# Exploring an antibody interface with a cyclin-dependent kinases regulatory subunit

The target was a eukaryotic cyclin-dependent kinases regulatory subunit: MSSDQIKYSEKYFDSYFEYRHVILPVDIAKLVPRNRLLSEPEWRNLGIEQSKGWIHYCIHKPEPHILLFRRKR

The starting antibody Fv, with VH and VL each numbered sequentially: VH: QVQLVQSGAEVKKPGASVKVSCKASGYTFTTSNMNWMRQAPGQGLEWMGWIDPEDGDATYADKFQGRVTFTLDTSISTAYMELSRLRSDDTAVYYCARTSRNIAALKYWGQGTLVTVSS VL: DVVMTQSPLSLPVTLGQPASISCRSSQSYQQNFIYPLFHWYLQKPGQSPQLLIYLVSNRASGVPDRFSGSGSGTDFTLKISRVEAEDVGVYYCMQYLGDTRTFGQGTKLEIK

All structures here came from computer models, and all effects on binding were predicted from them rather than measured.

## 1. VL Y35E

In the starting design, the first reference, VL Tyr35 of CDR-L1 rested against target Asp27. Substituting glutamate had a negative predicted effect, and tyrosine stayed. The variant could not be placed reliably on the target, but trading an aromatic ring for a negative charge beside an aspartate probably introduced repulsion.

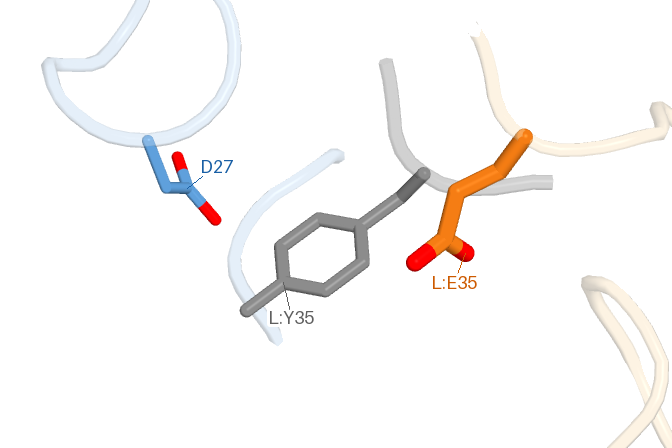
VL Y35E beside target Asp27, with the old side chain in gray, the new one in orange and target residues in blue. Throughout, dashed lines are the polar contacts of just the one model drawn; the text counts only contacts that most of the models share.

## 2. VL F33Y

This substitution added a hydroxyl to VL Phe33, a CDR-L1 residue touching target Leu31 and Pro33. It was predicted to be tolerated, without enough benefit to replace the reference. Tyrosine made a backbone-to-backbone hydrogen bond with Leu31 and met target Glu42. Elsewhere, VL Tyr35 reached target Leu46 while VH Ile103 left target Gln5, so gains and losses may have cancelled.

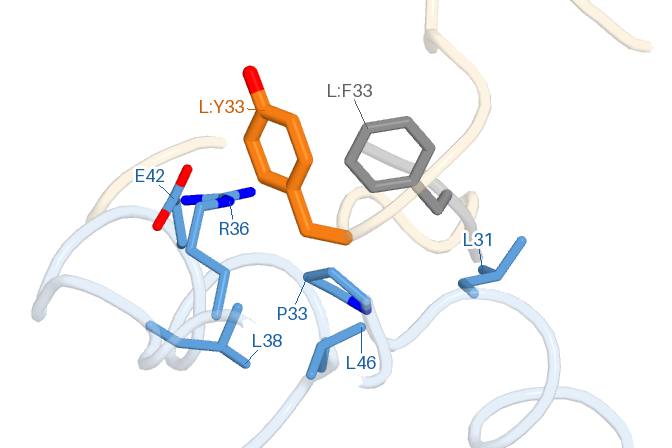
VL F33Y among target Leu31, Pro33, Arg36, Leu38, Glu42 and Leu46.

## 3. VH T99L

Leucine replaced VH Thr99 in CDR-H3, which lay against target Glu49 and hydrogen-bonded to it. The calculation favored this variant, and it became the reference.

Leucine kept the contact without the hydrogen bond, perhaps filling the space better with its longer side chain. Other contacts also changed: VH Glu54 replaced VH Asp55 as a partner of target Ser51, each lost a salt bridge, and VL Asn58 met target Asp4. The benefit may therefore not have been purely local.

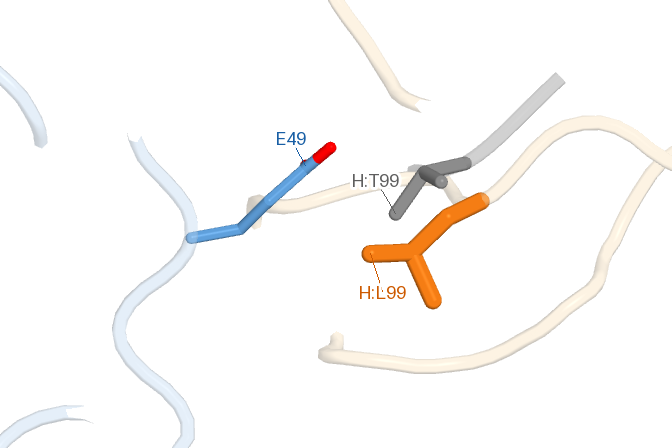
VH T99L next to target Glu49.

## 4. VL F38I

VL Phe38 in CDR-L1, which had no consistent contact with the target, became isoleucine. The predicted effect was positive, and the substitution joined VH T99L in the reference. Isoleucine made no consistent contact either, so the interface did not explain the gain. An indirect effect on the antibody's own packing was one possibility.

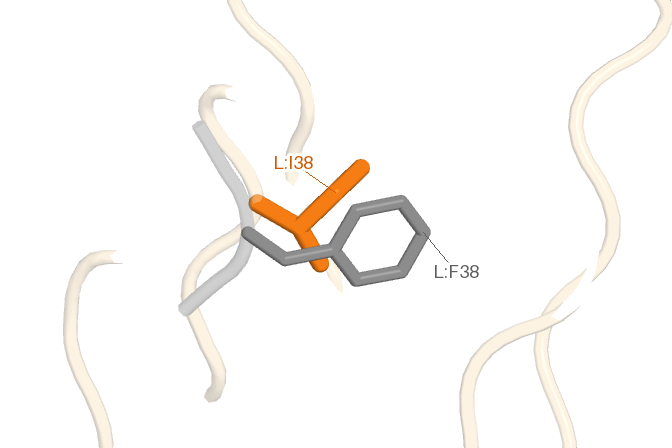
VL F38I, with no target residue near enough to be drawn.

## 5. VH R101Q

VH Arg101 in CDR-H3 leaned on target Tyr8, close to the like charge of target Arg20. Neutral glutamine in its place was predicted to be severely damaging and was dropped. No dependable bound arrangement emerged. Any relief from repulsion was apparently outweighed by the loss of arginine's reach or charge.

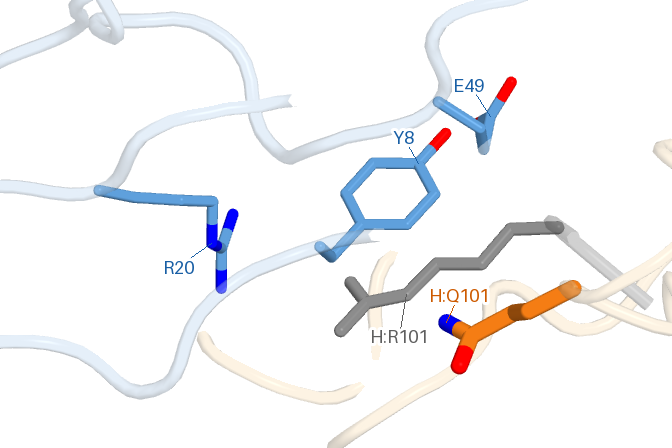
VH R101Q laid onto the reference pose, with target Tyr8, Arg20 and Glu49.

## 6. VL L37S

Small, polar serine replaced VL Leu37, a CDR-L1 residue sitting against target Gly47. The calculation strongly disfavored it, so leucine remained.

Serine touched target Asn45 instead, and the antibody shifted. New hydrogen bonds formed to target Glu49, but VH Asn102 lost its backbone bond to target Ile6, and VH Glu54 switched from target Arg71 to Arg20. Glycine has no side chain to shield its backbone, and leucine's bulk against that surface probably helped seat the antibody.

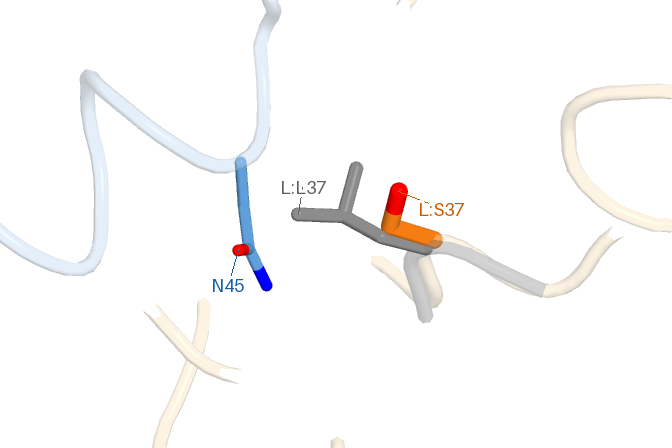
VL L37S near target Asn45, with the old binder laid onto the new pose.

## 7. VL L55Y

VL Leu55 in CDR-L2 only grazed target Asp4. Changing it to tyrosine had a large negative predicted effect, and the reference stood. With no trustworthy placement of the variant, the cause was uncertain, though the ring may have been too large for the space.

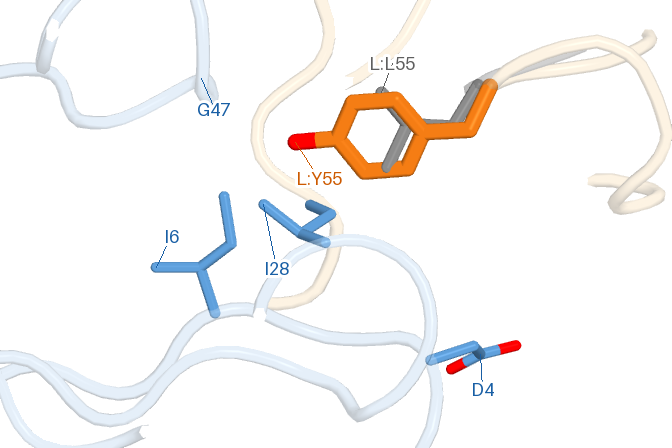
VL L55Y laid onto the reference pose, with target Asp4, Ile6, Ile28 and Gly47.

## 8. VH L99Q

VH Leu99, the CDR-H3 residue now lying against target Glu49, became glutamine. The predicted effect was about neutral, and leucine was retained. Glutamine both touched Glu49 and hydrogen-bonded to it, as threonine had. Since it roughly matched leucine, side-chain length seemed to matter more here than polarity.

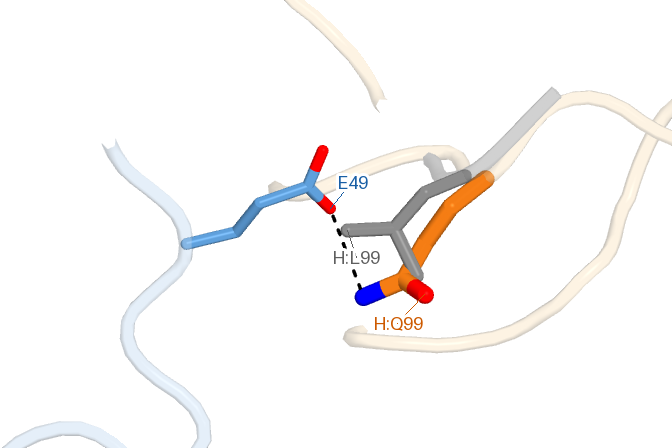
VH L99Q next to target Glu49.

## 9. VH E54Q

In CDR-H2, VH Glu54 formed salt bridges with target Lys11 and Arg71 and a hydrogen bond with Ser51. Glutamine, its uncharged counterpart, was disfavored by the calculation and set aside. It made only glancing contact with Ser51 and Arg71. Because the shape hardly changed, the result suggested that this basic patch needed a negative partner.

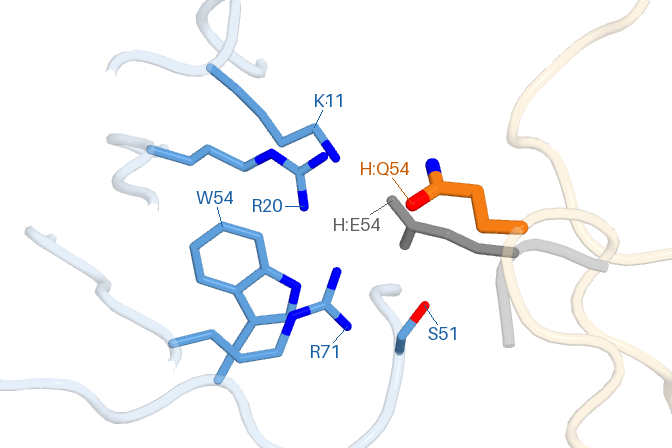
VH E54Q with target Lys11, Arg20, Ser51, Trp54 and Arg71.

## 10. VH R101K

Lysine replaced VH Arg101, the CDR-H3 residue against target Tyr8 and near Arg20. The calculation showed no clear preference, and arginine stayed. Lysine preserved the Tyr8 contact, remained near Arg20 and also touched target Glu49. Set beside the glutamine result, this pointed to a need for a long, positive side chain, perhaps because acidic Glu49 lay nearby.

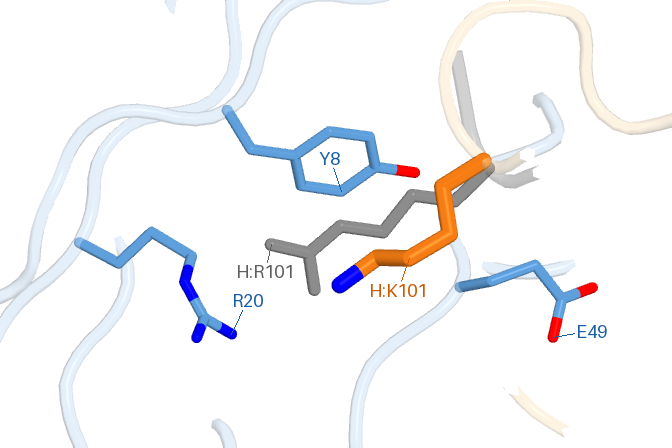
VH R101K with target Tyr8, Arg20 and Glu49.

## 11. VH N102I

VH Asn102 in CDR-H3 touched target Gln5 and hydrogen-bonded to the backbone of Ile6 through both its own backbone and its side chain. Isoleucine here was predicted to be damaging and was not kept. The Gln5 contact and the bond between backbones survived, but the side-chain bond disappeared and VH Ile103 lost touch with Gln5. A branched, nonpolar residue probably suited this exposed backbone less well than an amide.

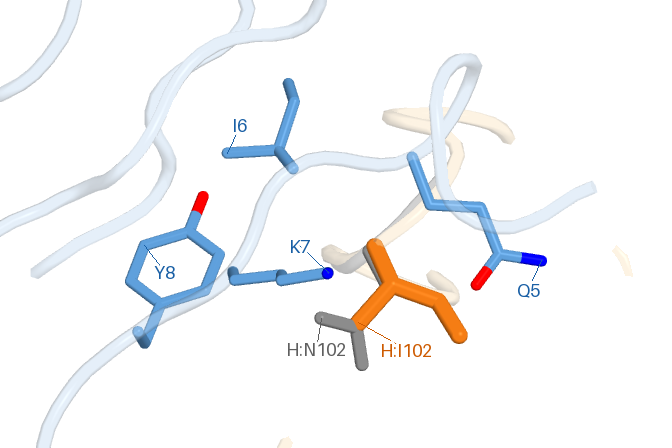
VH N102I alongside target Gln5, Ile6, Lys7 and Tyr8.

## 12. VL D99Y

VL Asp99 in CDR-L3, which had no regular partner on the target, became tyrosine. This was predicted to be advantageous, and the reference became VH T99L + VL F38I + VL D99Y.

Tyrosine lay against Glu40 and Arg44 in a helical part of the target and hydrogen-bonded to Glu40. VL Phe33 and Tyr35 also gained contacts with target Leu38 and Leu46, respectively, while VH Ala104 left target Gly47. The ring likely spanned a gap that the short aspartate could not, offering Glu40 a hydrogen-bond donor in place of a like charge.

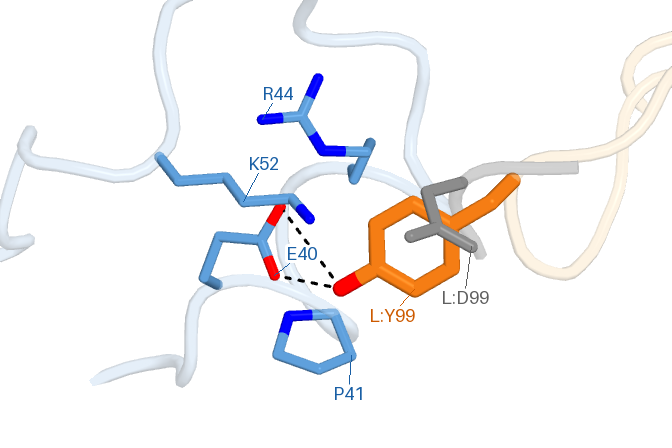
VL D99Y with target Glu40, Pro41, Arg44 and Lys52.

## 13. VL N58K

Lysine was substituted for VL Asn58, a CDR-L2 residue touching target Asp4. It was predicted to be merely tolerated, leaving the reference unchanged. Lysine formed salt bridges with target Asp4 and Asp27, but among other changes, VL Tyr54 lost its hydrogen bond to Asp4 and VL Leu37 left target Leu46. Those losses, or the cost of stripping water from the charges, may have offset the new pairs.

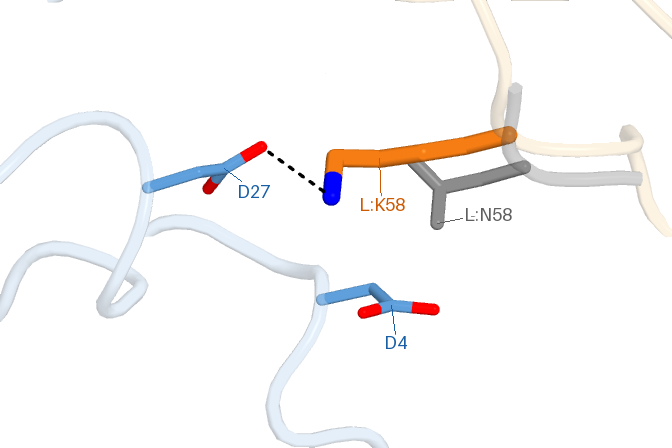
VL N58K with target Asp4 and Asp27.

## 14. VH N102G

Glycine removed the side chain of VH Asn102, which still touched target Gln5 and paired with the backbone of Ile6. The predicted effect was negative, so asparagine stayed. The backbone bond persisted, but this residue's Gln5 contact vanished, and new hydrogen bonds elsewhere did not compensate. As with isoleucine, the missing amide was a plausible cause, and glycine may also have loosened CDR-H3.

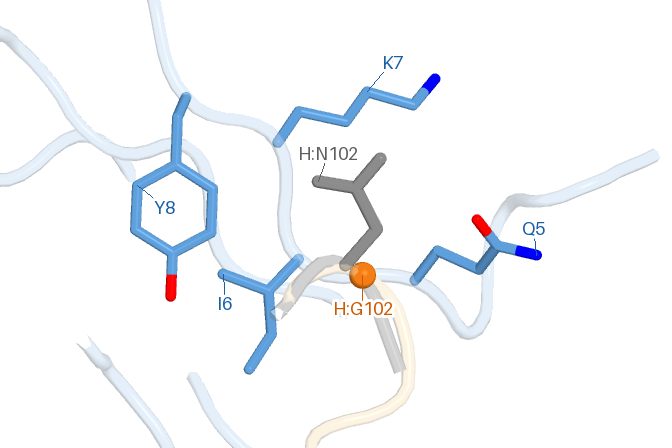
VH N102G alongside target Gln5, Ile6, Lys7 and Tyr8.

## 15. VL Y99W

Tryptophan replaced VL Tyr99 in CDR-L3, which rested on target Glu40 and Arg44 and hydrogen-bonded to Glu40. The calculation disfavored the variant, and tyrosine was kept. The larger ring touched both residues but lacked the hydrogen bond, and VL Phe33 lost contact with target Glu42. Tyrosine's hydroxyl therefore seemed to add something that aromatic surface alone did not.

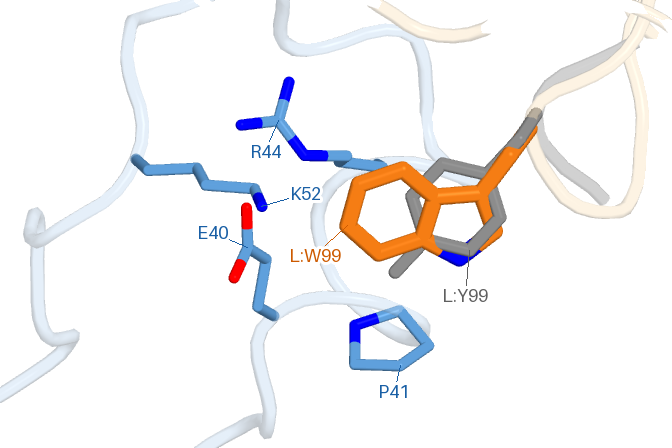
VL Y99W with target Glu40, Pro41, Arg44 and Lys52.

## The final design and what the predictions favored

The best design, VH T99L + VL F38I + VL D99Y, had a confidently modelled interface and was strongly favored over the start: VH: QVQLVQSGAEVKKPGASVKVSCKASGYTFTTSNMNWMRQAPGQGLEWMGWIDPEDGDATYADKFQGRVTFTLDTSISTAYMELSRLRSDDTAVYYCARLSRNIAALKYWGQGTLVTVSS VL: DVVMTQSPLSLPVTLGQPASISCRSSQSYQQNFIYPLIHWYLQKPGQSPQLLIYLVSNRASGVPDRFSGSGSGTDFTLKISRVEAEDVGVYYCMQYLGYTRTFGQGTKLEIK

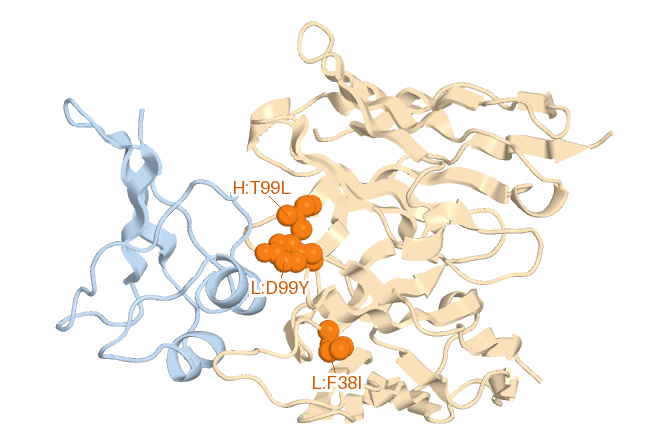
The final complex, with the target in pale blue, the binder in pale orange and the side chains that differ from the start as orange spheres.

In VH, the predictions favored an acid at position 54 facing target Arg71, a longer side chain such as leucine or glutamine at 99 against Glu49, arginine or lysine at 101 against Tyr8, and asparagine at 102 along Gln5 and Ile6.

In VL, they favored phenylalanine or tyrosine at 33, tyrosine at 35 by target Asp27, leucine at 37 over Gly47, and tyrosine at 99 against Glu40 and Arg44. Isoleucine was preferred to phenylalanine at 38, away from direct contact. VH Asp52 and Asp57 and VL Tyr54 and Arg101 supplied polar links to target Ser51, Lys52, Asp4 and Glu49, respectively, but were never varied.

The calculations argued against neutralizing VH Glu54 or VH Arg101, removing the amide of VH Asn102, placing an acid at VL position 35, shrinking VL Leu37, or enlarging VL Leu55 or VL Tyr99. Extra hydrogen bonds and salt bridges did not by themselves ensure better predicted binding.